# Editing an antibody against a TonB C-terminal domain-containing protein

The target is a TonB C-terminal domain-containing protein from Capnocytophaga.

Target sequence: MIAFRNLFLIGTILGTLSLYAQEEDGIPSTRIDKLPYYLKTDTLTGEKKEIPIKNFLDRWVTKNLQYPKRAVEEMIQGKVIVIFKIDEKGIFSIEEIREGDPLLQEEACRVFDGFPQLFPALQGDKPVSITIAYPIAFRLAN

Starting antibody Fv, with heavy (HC) and light (LC) chains each numbered sequentially: VH: QVQLQESGPGLVKPSQTLSLTCSFSGFSLNSLSYGVGWIRQPSGKGLEWLAHIAYRDKTEYNPSLKSRLTISKDTSKNQVSLKITSVTAADTAVYFCARMRAVTGVIDSWGQGTLVTVSS VL: DIQMTQSTSSLSASVGDRVTITCRASQSIKGYLNWYQQKPGKAVKLLIYWTYYLESGVPSRFSGSGSGTDYTLTISSLQQEDFATYFCQQGSSKALTFGQGTKLEIK

All structures and changes in binding described here come from prediction rather than measurement.

## CDR-H1 and the light-chain loops

Trial 1 makes HC p.Leu32Ile in CDR-H1. The leucine rests against target Phe112, and its backbone hydrogen-bonds to target Asp113. Computed binding is essentially unchanged, so the starting sequence remains the working design. Isoleucine keeps the backbone bond and trades Phe112 for target Phe92, Ile94, Cys109 and Asp113. This largely nonpolar patch seems to accept either branched side chain.

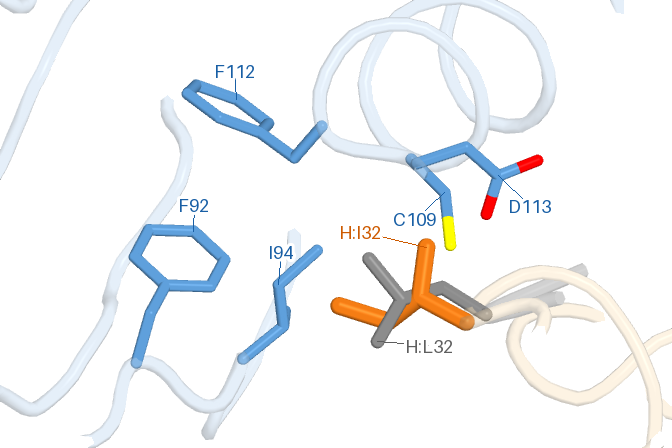
HC p.Leu32Ile near target Phe92, Ile94 and Phe112, with the old side chain gray, the new one orange and target residues blue. Throughout, dashed lines are the polar contacts of just the one model drawn; only those that persist from model to model count as bonds in the text.

Trial 2 combines HC p.Leu32Phe + LC p.Tyr32Lys. The leucine touches target Phe112, while the CDR-L1 tyrosine lies against target Pro102 and hydrogen-bonds to Gln105. The pair ranks higher and becomes the working design. Phenylalanine reaches both Phe112 and everything isoleucine touched, and HC Arg56 gains hydrogen bonds to the target backbone at Phe92 and Phe115. The lysine finds no lasting partner. Fuller coverage by the aromatic ring is a plausible reason, although neither edit is tested alone.

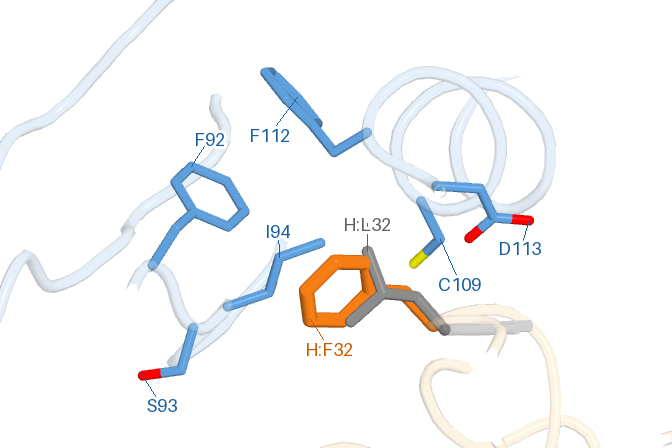
HC p.Leu32Phe among target Phe92, Ile94, Cys109 and Phe112.

Trial 3 makes HC p.Phe32Tyr + LC p.Tyr53Gln. The phenylalanine covers the nonpolar patch; the CDR-L2 tyrosine meets target Arg70, Pro102 and Leu103 and hydrogen-bonds to Asp101. Computed binding goes down sharply. HC Tyr32 bonds to the backbone of target Phe92, while HC Arg56 loses its bond to Phe115. LC Gln53 bonds to target Arg70 but gives up the ring's packing and the Asp101 link. From this trial alone, either edit could be responsible.

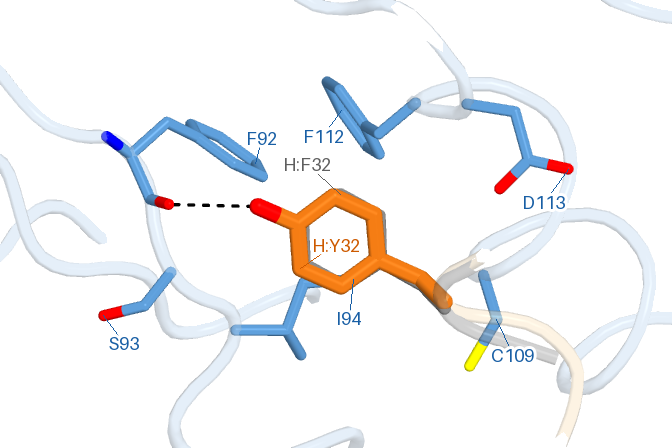
HC p.Phe32Tyr beside target Phe92, Ser93 and Phe112.

Trial 4 tries HC p.Phe32Asn + LC p.Leu54Tyr, replacing the same phenylalanine and a CDR-L2 leucine whose backbone bonds to target Arg70. The variant ranks lower. Asparagine adds a hydrogen bond to target Asp113 but no longer reaches Phe92 or Phe112, and LC positions 54 and 49 both lose their bonds to Arg70. A small polar side chain probably covers the patch poorly, though the light-chain losses may also count.

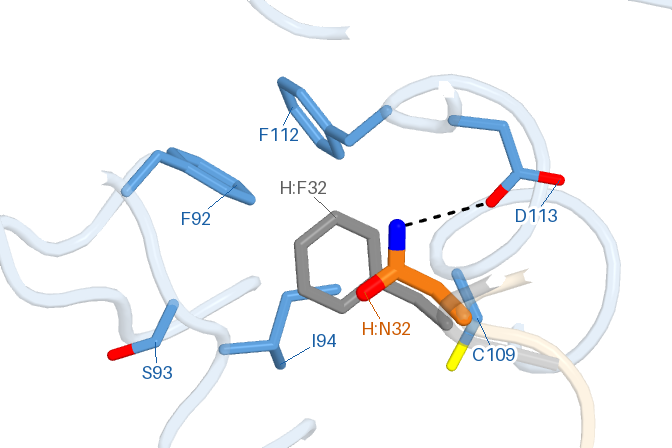
HC p.Phe32Asn with target Ile94, Cys109 and Asp113.

## Heavy-chain contacts along the helix and strand

Trial 5 makes HC p.Arg101Asn in CDR-H3, where arginine forms a salt bridge with Glu106 on a target helix. The predicted effect is strongly negative. Asparagine only grazes target Cys109. Short and neutral, it cannot replace the charge pair, whose loss is the likely cause.

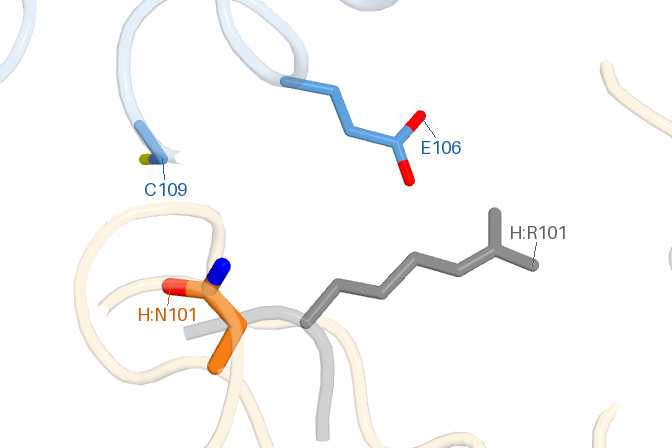
HC p.Arg101Asn near target Glu106 and Cys109.

Trial 6 pairs HC p.Ser33Tyr + HC p.Arg56Ile. The CDR-H1 serine lightly brushes target Glu106, Cys109, Arg110 and Asp113, and the CDR-H2 arginine bonds to the target backbone at Phe92 and Phe115. The result is a much poorer predicted binder. Tyrosine bonds to target Gln105 and lies along the helix, but isoleucine holds no stable contact. The bonds from HC Phe32 to target Asp113 and LC Tyr49 to target Arg70 also disappear. These losses apparently outweigh the new contacts.

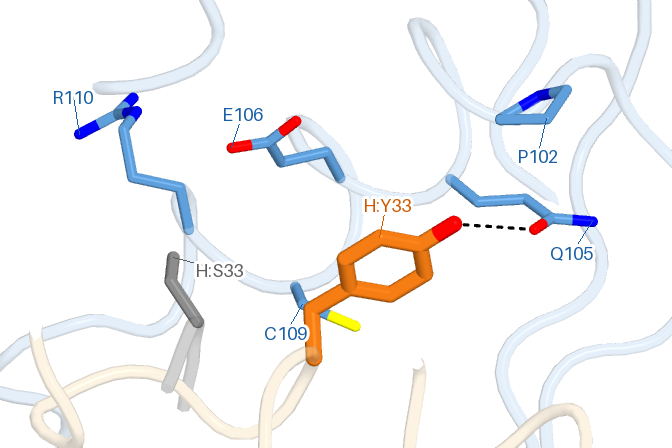
HC p.Ser33Tyr beside target Gln105, Glu106 and Cys109.

Trial 7 makes HC p.Phe32Tyr alone, adding a hydroxyl to the ring that spans target Phe92 to Phe112 across the patch. It ranks about level, and the working design keeps phenylalanine. Tyrosine again bonds to the Phe92 backbone as HC Arg56 releases target Phe115, perhaps an even exchange. The large drop in trial 3 therefore points to LC p.Tyr53Gln, at least in that combination.

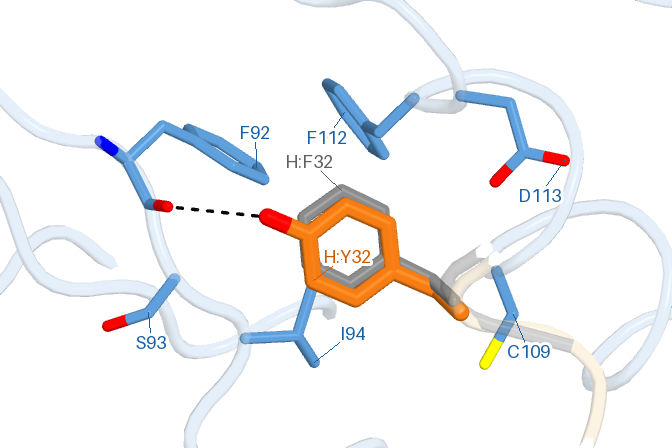
HC p.Phe32Tyr among target Phe92, Ile94, Cys109 and Phe112.

Trial 8 makes HC p.Ser31Pro + HC p.Arg56Gln. The CDR-H1 serine hydrogen-bonds to target Asp113, and the arginine holds the backbone of target Phe92 and Phe115. This variant ranks far lower. Its placement is too uncertain for new contacts to be described. Proline lacks serine's hydroxyl and restricts the loop, while glutamine lacks arginine's reach and charge, but either explanation is conjecture.

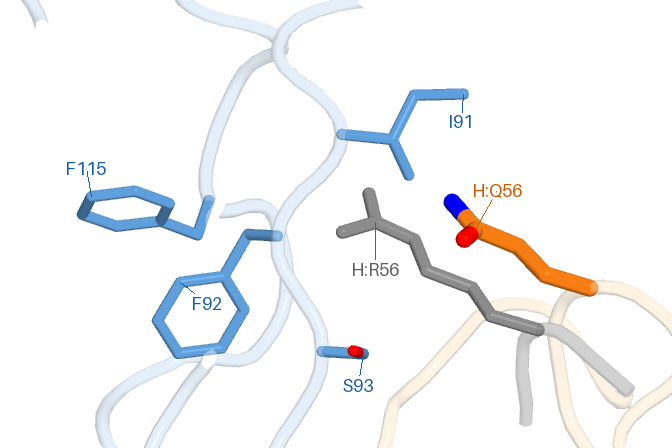
HC p.Arg56Gln with target Ile91, Phe92 and Phe115.

Trial 9 introduces HC p.Lys58Asn in CDR-H2, where lysine only skims Ile94 and Glu95 on the target strand. The predicted effect is neutral, and lysine stays. Asparagine makes similarly faint contact with Ile94, suggesting that little depends on this side chain here.

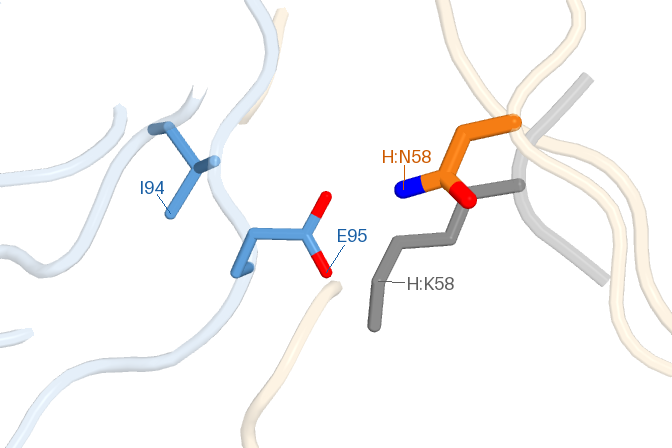
HC p.Lys58Asn next to target Ile94 and Glu95.

## Around CDR-H3

Trial 10 makes HC p.Gly105Arg, at a CDR-H3 glycine with no persistent target contact. Computed binding goes up, and the edit joins the working design. Arginine has no steady target partner either, but neighboring HC Thr104 now packs against target Glu106 and regains a hydrogen bond to it. The effect may be indirect, with the loss of a flexible glycine favoring a useful loop shape.

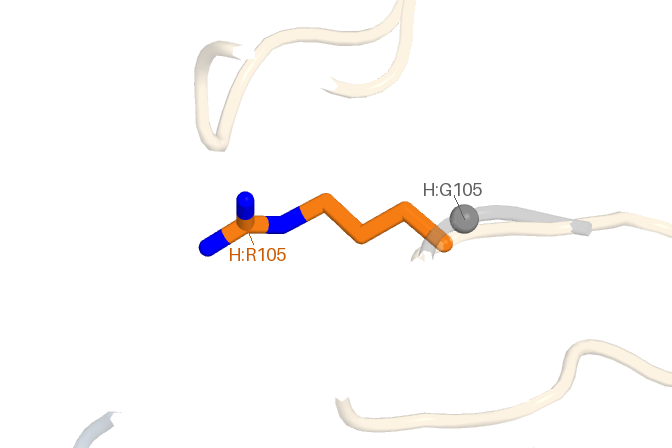
HC p.Gly105Arg, with no target residue near enough to be drawn.

Trial 11 tries HC p.Ser33Gly, at a serine in marginal contact with target Cys109, Arg110 and Asp113. The variant is a poorer predicted binder. Glycine still brushes Cys109 and Asp113, but HC Val103 loses target Ile97, and HC Thr104 loses its Pro102 contact and Glu106 bond. Added flexibility in CDR-H1 may unsettle CDR-H3.

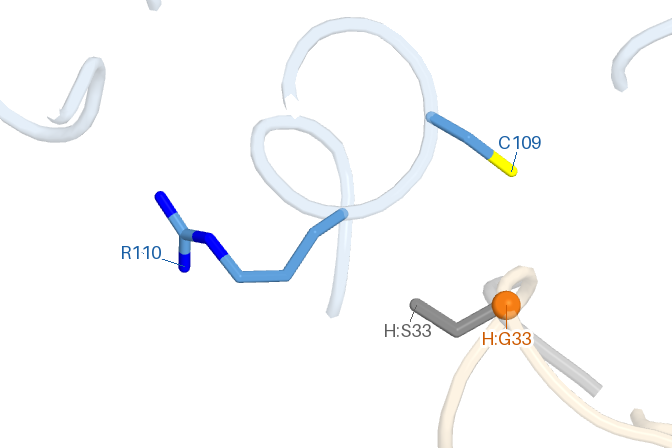
HC p.Ser33Gly near target Cys109 and Arg110.

## CDR-L2 and the heavy-chain loops

Trial 12 combines HC p.Thr104His + LC p.Tyr53Asp. The threonine touches target Pro102 and bonds to Glu106; the tyrosine touches target Arg70 and Pro102 and bonds to Asp101. Computed binding goes down steeply. Histidine keeps the packing without the hydrogen bond, and aspartate scarcely reaches Pro102. LC Tyr49, LC Trp50 and HC Val103 also lose contacts, though HC Tyr55 gains a bond to the target Gly114 backbone. Repulsion between the new aspartate and Asp101 may contribute, as may the lost Glu106 bond.

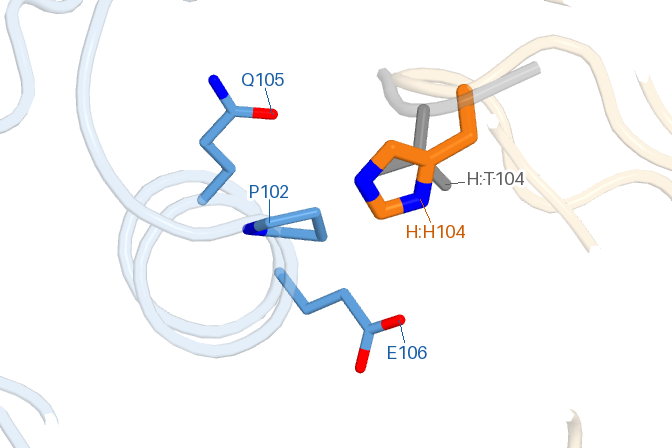
HC p.Thr104His beside target Pro102, Gln105 and Glu106.

Trial 13 makes HC p.Arg56Asp + LC p.Leu54Gln. The arginine lies against target Ile91 and bonds to the Phe92 and Phe115 backbone, while the leucine now only grazes target Arg70. The predicted effect is negative. Aspartate merely brushes target Ser93, and CDR-H3 loses packing against Ile97 and Pro102. A backbone bond from LC Gln54 to Arg70 and a salt bridge from HC Lys58 to target Glu95 do not compensate. A likely factor is that a short carboxylate cannot donate arginine's hydrogen bonds.

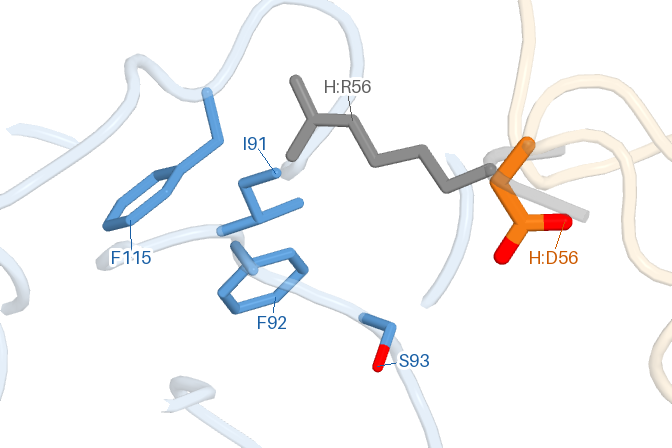
HC p.Arg56Asp near target Ile91, Phe92, Ser93 and Phe115.

Trial 14 pairs HC p.Ser33Arg + LC p.Tyr53Arg. The serine sits loosely by target Cys109, Arg110 and Asp113, and the tyrosine meets target Arg70 and Pro102 and bonds to Asp101. The pair ranks higher and is carried forward. HC Arg33 packs against target Arg110 despite their like charges, LC Arg53 forms a salt bridge with Asp101, and LC Tyr49 gains contact with Pro102. The new charge pair is a plausible source of the gain, but the two edits are not separated.

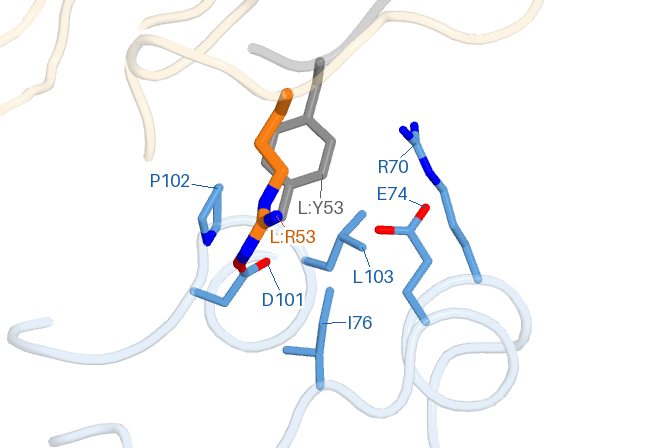
LC p.Tyr53Arg among target Arg70, Asp101, Pro102 and Leu103.

## The whole interface

The best design carries HC p.Leu32Phe + HC p.Ser33Arg + HC p.Gly105Arg + LC p.Tyr32Lys + LC p.Tyr53Arg. It ranks far higher than the start, and its interface is predicted with confidence.

Final sequence: VH: QVQLQESGPGLVKPSQTLSLTCSFSGFSLNSFRYGVGWIRQPSGKGLEWLAHIAYRDKTEYNPSLKSRLTISKDTSKNQVSLKITSVTAADTAVYFCARMRAVTRVIDSWGQGTLVTVSS VL: DIQMTQSTSSLSASVGDRVTITCRASQSIKGKLNWYQQKPGKAVKLLIYWTYRLESGVPSRFSGSGSGTDYTLTISSLQQEDFATYFCQQGSSKALTFGQGTKLEIK

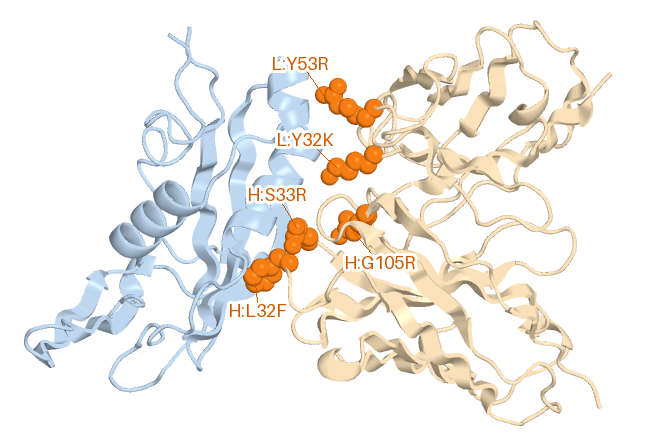
The final complex, with the target pale blue, the binder pale orange and side chains that differ from the start as orange spheres.

The predictions favor a large hydrophobic side chain at HC 32, covering target Phe92, Ile94, Cys109 and Phe112; phenylalanine and tyrosine serve about equally. They also favor basic or hydrogen-bonding partners for the target's acidic residues: HC Arg101 and HC Thr104 at Glu106, LC Arg53 at Asp101, and HC Ser31 at Asp113. HC Arg101 has the clearest single-edit support, although the final model shows it packing against Glu106 without the salt bridge.

HC Arg56 appears worth keeping against the target strand, since every variant replacing it ranks lower, though each carries a second edit. HC Val103 and LC Trp50 supply nonpolar contacts that remain untested, and arginine is preferred to glycine at HC 105 even without direct contact.

The predictions disfavor asparagine at HC 101 and glycine at HC 33. Paired edits also argue against a small polar residue at HC 32, and against glutamine or aspartate at LC 53, both of which leave target Asp101 without that partner.